Student: What surface does this minibinder cover on its target, a PBP family phospholipid-binding protein?

Target: MKKLFMFLTLLISASAYAGDFTVSVPSAKSGMFTNAQVLNGFGCSGGNVSPEIIWQNPPEGTKSFALTIYDPDAPTGSGWWHWVITDIPADVLRIESGSVPKGALESATDFGKPGYGGPCPPEGTNHRYIVTVTALKTGKLGLSPFAGGAMAGFMINMNAIAKASAIIRYGR

Starting binder: ETEREHTRRRFEQFEEEAEEMRREILKMPLEAKREFYGGFRGFANELMGQAERVAPEEFRPHMEKMREFLRWLKNQ

The predicted pose of the binder on its target:
Amino acid sequence: MKKLFMFLTLLISASAYAGDFTVSVPSAKSGMFTNAQVLNGFGCSGGNVSPEIIWQNPPEGTKSFALTIYDPDAPTGSGWWHWVITDIPADVLRIESGSVPKGALESATDFGKPGYGGPCPPEGTNHRYIVTVTALKTGKLGLSPFAGGAMAGFMINMNAIAKASAIIRYGR
Amino acid sequence: ETEREHTRRRFEQFEEEAEEMRREILKMPLEAKREFYGGFRGFANELMGQAERVAPEEFRPHMEKMREFLRWLKNQ
Repeated sequence: MKKLFMFLTLLISASAYAGDFTVSVPSAKSGMFTNAQVLNGFGCSGGNVSPEIIWQNPPEGTKSFALTIYDPDAPTGSGWWHWVITDIPADVLRIESGSVPKGALESATDFGKPGYGGPCPPEGTNHRYIVTVTALKTGKLGLSPFAGGAMAGFMINMNAIAKASAIIRYGR
Repeated sequence: ETEREHTRRRFEQFEEEAEEMRREILKMPLEAKREFYGGFRGFANELMGQAERVAPEEFRPHMEKMREFLRWLKNQ
């Protein structure tokens, strides 16, 4: 097993935005989440159901996927991690709504625990929620439920072959 | 795996790989160095925060090595 944080073959991930590897979020074809995905908490009364996410044409050599949902617009100095999944098997190209793929690991979000937490931006604002599927060169990252978004994000980036992203908005 | 065991494993991995990381960072273009610093700083701060919560005395020398690496990296 390679012991390095593995140099940023992440320089490869910049080139891996070649046009075949894509991700879509069918429930957000309008470009916005619906109430089904919105947080139930912090003043929001949404369904807090994770969206269906579909991706296609991952590069050859993909050994696993990570999926993240990240709000860079949250006024925290470091954004807000809404969902962090790693170790998604390489033969999985879809996450069903409200589900986590078998074999995958959820790590802590900025809600302080593993698992999907939906959008709930401050009233009067509209935030970006970046849904990213990352194809990884290793089958497991060795994260744990205690890892937070910064640790998971760094480890994902160090092992990335390619990324596919969709930006979904939500405002209230 | 406990949070303490996870924390220990990450410091061990960092310390084992630190010298090769330095060599490869020095080869990077400036923009890549900046991106690496941003990501690694987040990782390091989270790891050191975990260390402070679970076993500060065990991890103090390891946190010091990581802070030295961060200082070096910031200046690249």

Tutor: Mainly a target loop, L141 to G148, and the following helix, which carries M151, F154 and M155. The binder meets them with its first and second helices. Every structure and binding effect here comes from computation, not experiment.

Student: The first step is E16Q, in binder helix 1, where glutamate only grazes target K3. Would that be a setback?

Tutor: Yes, predicted binding worsens sharply, and the variant has no reliable placement on the target. So faint a contact doesn't explain the loss.

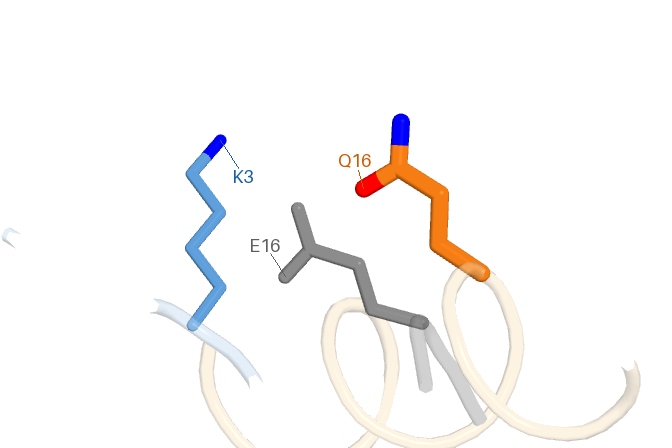
E16Q near target K3, with the old side chain gray, the new one orange and target residues blue. Each close-up shows one of several predicted models, with close polar atoms joined by dashes; the text goes by what most predictions agree on, which may be fewer bonds.

Student: R10, in binder helix 1, hydrogen-bonds to the backbone of target L141 and G142. Is R10Y a weaker or stronger partner?

Tutor: Much weaker, the prediction suggests, with no dependable pose. Tyrosine may give up those bonds without making a compensating fit.

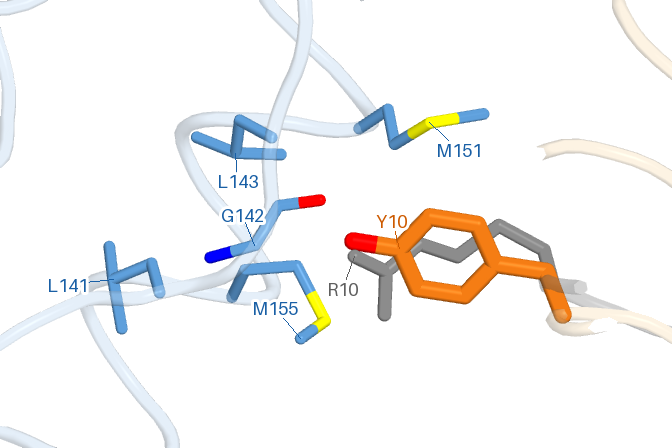
R10Y beside target L141, G142, L143, M151 and M155.

Student: Further along that helix, E17 rests against target L4 and bonds to its backbone. If I order E17N, should I expect better or worse binding than the best design so far?

Tutor: Worse; predicted binding drops. Its contacts are uncertain, but the shorter, neutral asparagine may fail to reach that backbone.

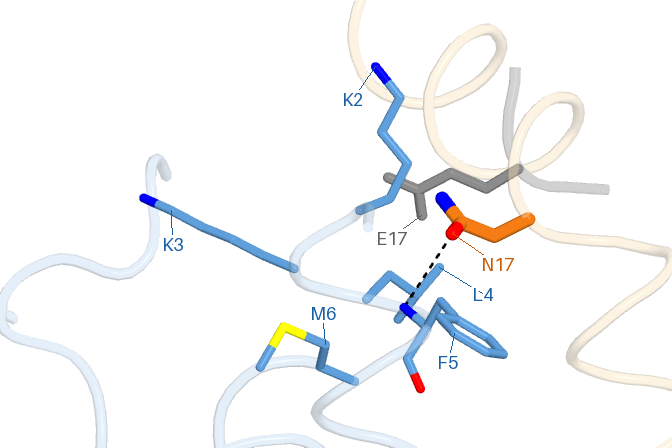
E17N with target residues K2 through M6.

Student: In binder helix 2, L47 lies against target M151. Would L47V be a step backward?

Tutor: Yes, modelled binding worsens greatly, and no convincing pose emerges. Valine is still hydrophobic, but it is shorter and less comfortable in a helix, and either could matter.

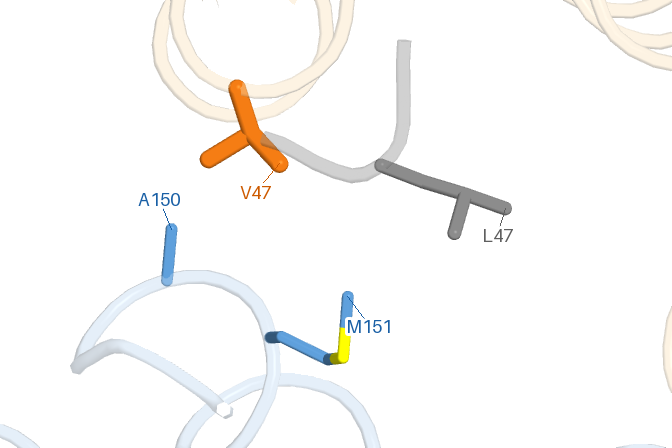
L47V near target A150 and M151.

Student: E3, early in binder helix 1, leans on target F146. Does E3K make a weaker or stronger partner?

Tutor: Far weaker, by prediction, with its placement unresolved. Reversing the charge may be costly because acidic residues tend to stabilize the start of a helix.

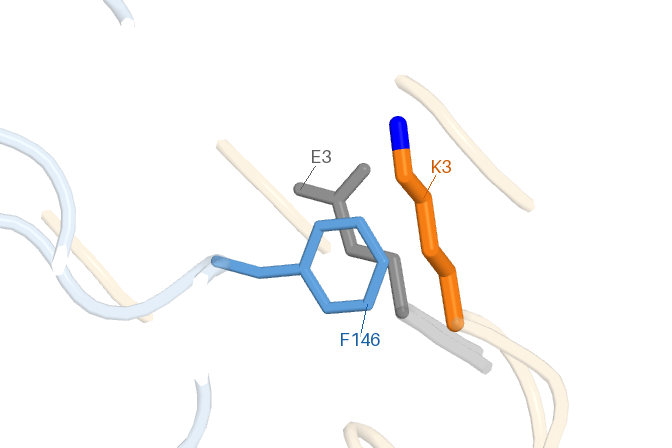
E3K beside target F146.

Student: Back to binder L47 and its contact with target M151. Does L47S bind better or worse?

Tutor: Much worse in the computation, which finds no trustworthy pose. Serine is small and polar. Taken with valine, it suggests that this spot needs leucine's hydrophobic reach.

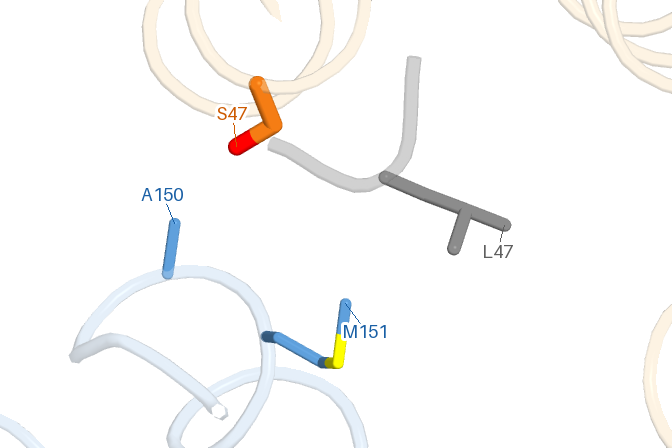
L47S near target A150 and M151.

Student: E1, in the loop at the binder's tip, just brushes target S144 and F146. Would E1M set things back?

Tutor: Yes, predicted binding falls steeply, and the binder can't be placed with confidence. Those marginal contacts offer little explanation.

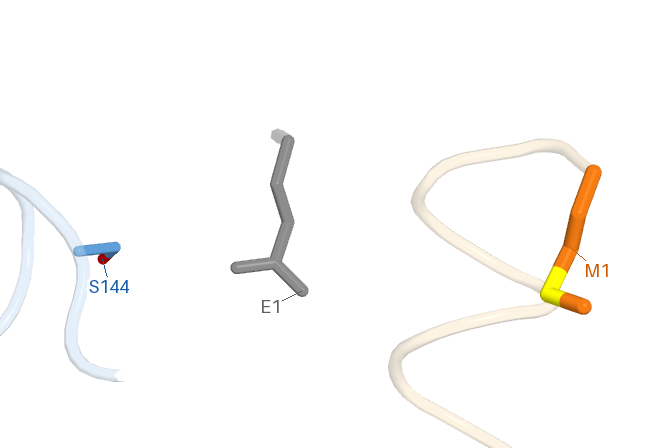
E1M beside target S144.

Student: And E1V, at that same lightly touching position: weaker or stronger?

Tutor: Much weaker, it appears from the model, again without a settled pose. Both substitutions trade an acid for a hydrophobic group, so the charge may matter, though that is only an inference.

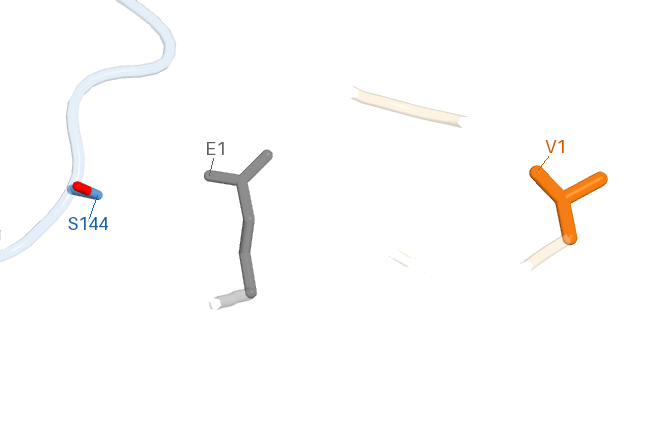
E1V beside target S144.

Student: G39, in binder helix 2, hardly reaches target F154. Is G39Q a better or worse candidate to order?

Tutor: Worse; predicted binding drops a long way, leaving no clear arrangement. Perhaps glycine leaves room for the target's ring to settle against binder F36, F40 and F43, and glutamine crowds it.

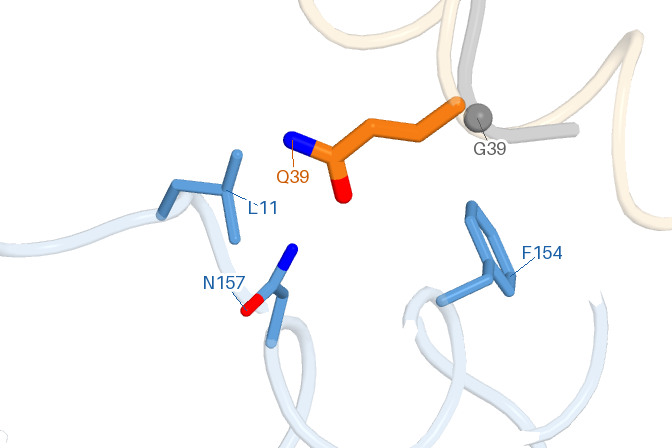
G39Q with target L11, F154 and N157.

Student: Would E3Q be a step backward? It replaces the binder glutamate on target F146 with a neutral side chain of similar shape.

Tutor: Yes, computed binding worsens, though less than with lysine, and the pose is uncertain. That order fits a preference for negative charge: removing it costs something, and reversing it costs more.

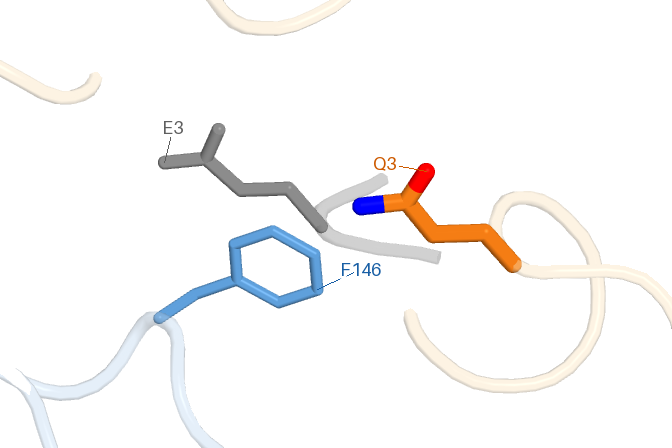
E3Q beside target F146.

Student: E46, in binder helix 2, hydrogen-bonds to the backbone of target G148, A150 and M151, and nestles against G148 and M151. Is E46L weaker or stronger?

Tutor: Far weaker, as predicted, with no credible pose. Backbone NH groups lie exposed where the target helix begins. Glutamate probably caps them, which leucine cannot do.

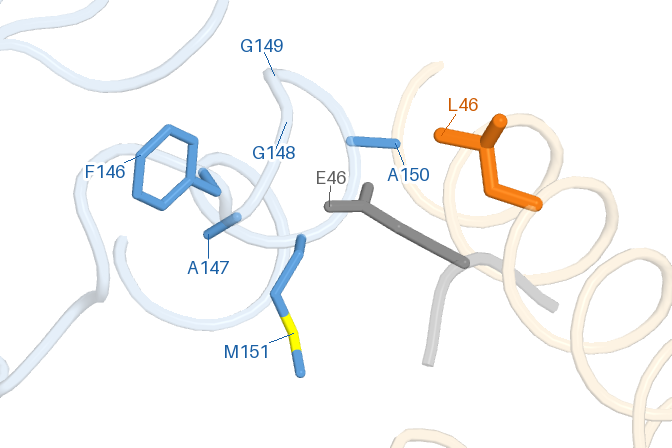
E46L with target residues F146 through M151.

Student: So the start remains the best design so far. Its H6, in helix 1, contacts target L143, S144 and M151 and hydrogen-bonds to S144. Does H6Y bind better or worse?

Tutor: Better; predicted binding improves greatly, and H6Y is carried forward. Tyrosine loses the hydrogen bond but keeps the packing and adds target A147. The larger ring probably fills the space between the target's loop and helix more completely.

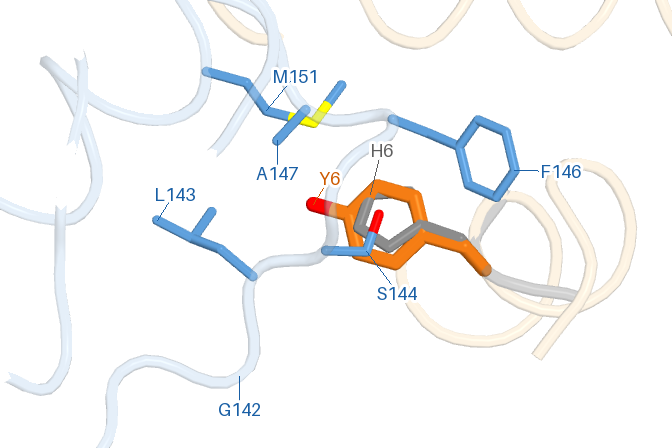
H6Y among target G142, L143, S144, F146, A147 and M151.

Student: On that new background, would Q50K be a setback? The glutamine, in binder helix 2, bonds to the backbone of target F146.

Tutor: Yes, modelled binding worsens. Yet lysine keeps that bond, and both it and binder R10 now press on target M151. The contacts don't explain the drop, though extra positive charge near a nonpolar patch might.

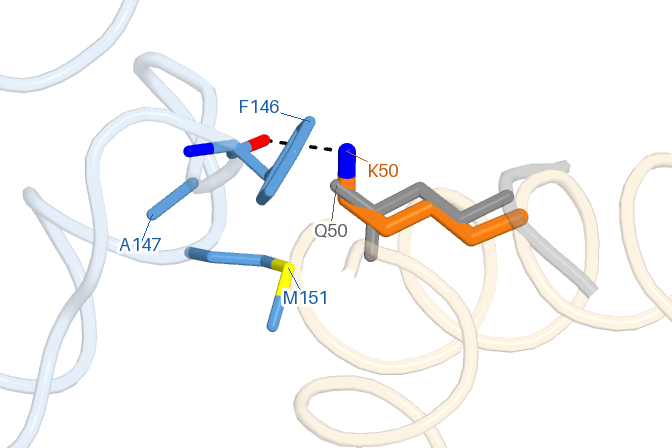
Q50K near target F146, A147 and M151.

Student: F36, in binder helix 2, sits against target F154 and M158 in the best design so far. Is F36M a weaker or stronger partner?

Tutor: Much weaker, the prediction indicates, and it has no reliable pose. Flexible methionine probably can't replace a broad, rigid ring against the target's phenylalanine.

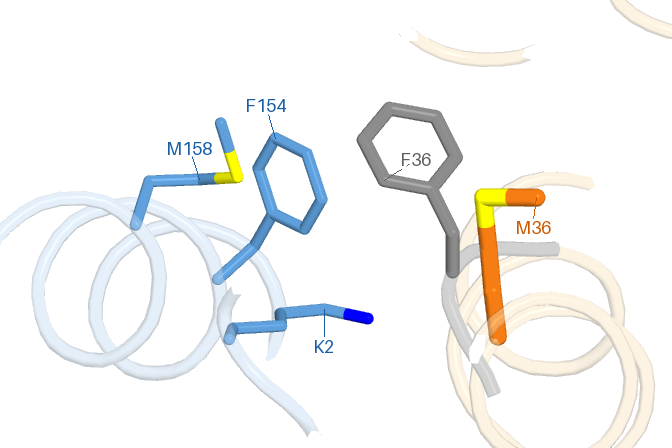
F36M with target K2, F154 and M158.

Student: Suppose I order R10W, replacing the binder arginine that bonds to the backbone of target L141 and G142. Better or worse than H6Y alone?

Tutor: Better; predicted binding improves, making H6Y+R10W the best design so far. Tryptophan loses the bond to target L141, keeps the one to G142, and packs against G142, M151 and M155. Binder Y6 also gains contact with target F146. The indole seems to suit a spot that offers both a backbone acceptor and methionines. Tyrosine may lack that geometry, but it was tried alongside binder H6, so the comparison isn't clean.

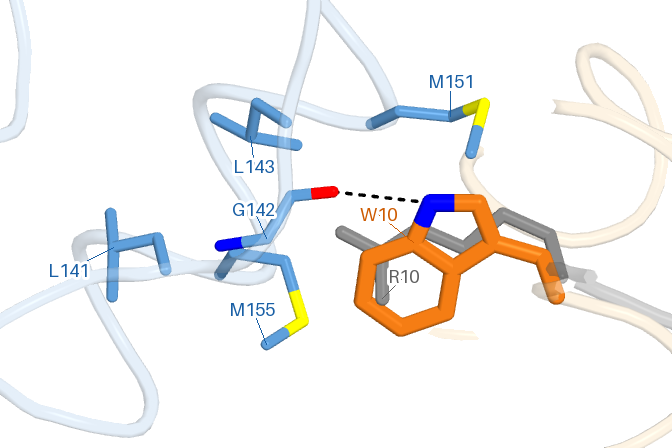
R10W beside target L141, G142, L143, M151 and M155.

Student: Binder E46 now both packs against and bonds to the backbone of target G148, A150 and M151. Would E46K be a step backward?

Tutor: Yes, a large one in predicted binding, with no secure placement. Like leucine, lysine's side chain can't accept hydrogen bonds, and its charge probably suits the positive end of the target helix poorly.

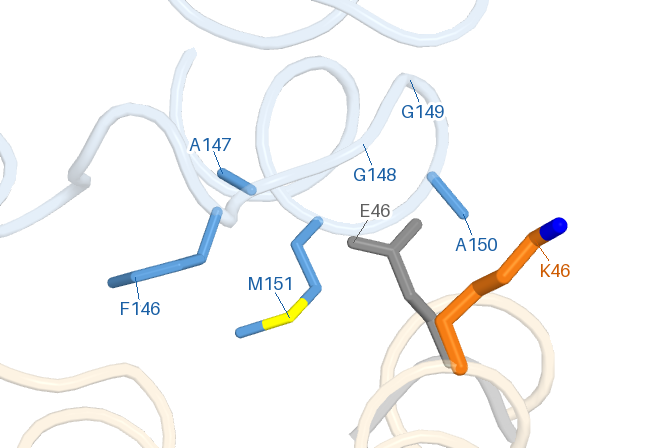
E46K with target residues F146 through M151.

Student: G42, in binder helix 2, only skims target A150. Is G42Y weaker or stronger?

Tutor: Far weaker, according to the model. Tyrosine still scarcely meets A150. Elsewhere, binder E16 gains packing and a salt bridge with target K3, and binder E17 meets target M6. These gains don't explain the loss; the bulky ring may disturb how the helix sits.

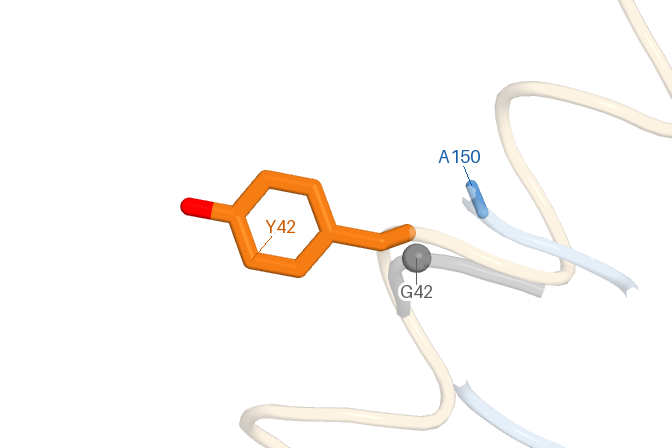
G42Y beside target A150.

Student: Which design comes out best overall?

Tutor: H6Y+R10W, with a confidently modelled interface and far better predicted binding than the start.

Its sequence: ETEREYTRRWFEQFEEEAEEMRREILKMPLEAKREFYGGFRGFANELMGQAERVAPEEFRPHMEKMREFLRWLKNQ

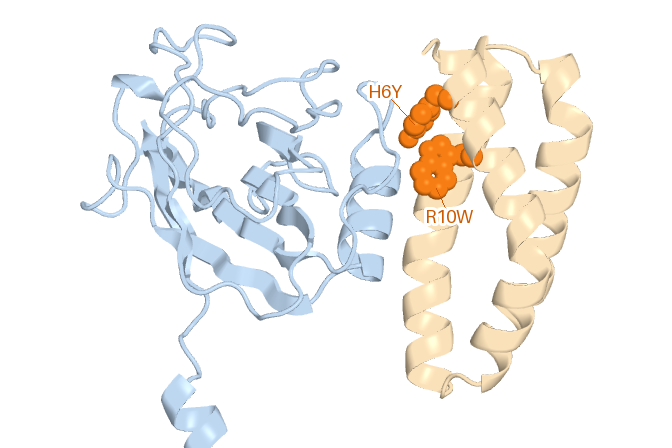
The final complex, with the target pale blue, the binder pale orange and the H6Y and R10W side chains as orange spheres.

Student: What does this target want from a binder, then?

Tutor: The predictions favor hydrophobic cover for its helix and hydrogen bonds to the nearby backbone. In binder helix 1, that means tyrosine at position 6, against the target loop and M151, and tryptophan at 10, linking target G142 to M151 and M155.

In binder helix 2, they favor glutamate at 46 to cap the target helix, leucine at 47 on target M151, phenylalanine at 36 on target F154 and M158, and glutamine over lysine at 50 for the target F146 backbone. Binder F40 and F43 also cover the target helix, and binder R9 bonds to target G142, but no step tests them.

They argue against removing the acids at binder positions 1, 3, 16, 17 and 46, shortening L47, or putting bulky side chains at G39 and G42. Even a residue that hardly touches this target can be costly to change in the predictions, and added contacts alone don't guarantee a gain.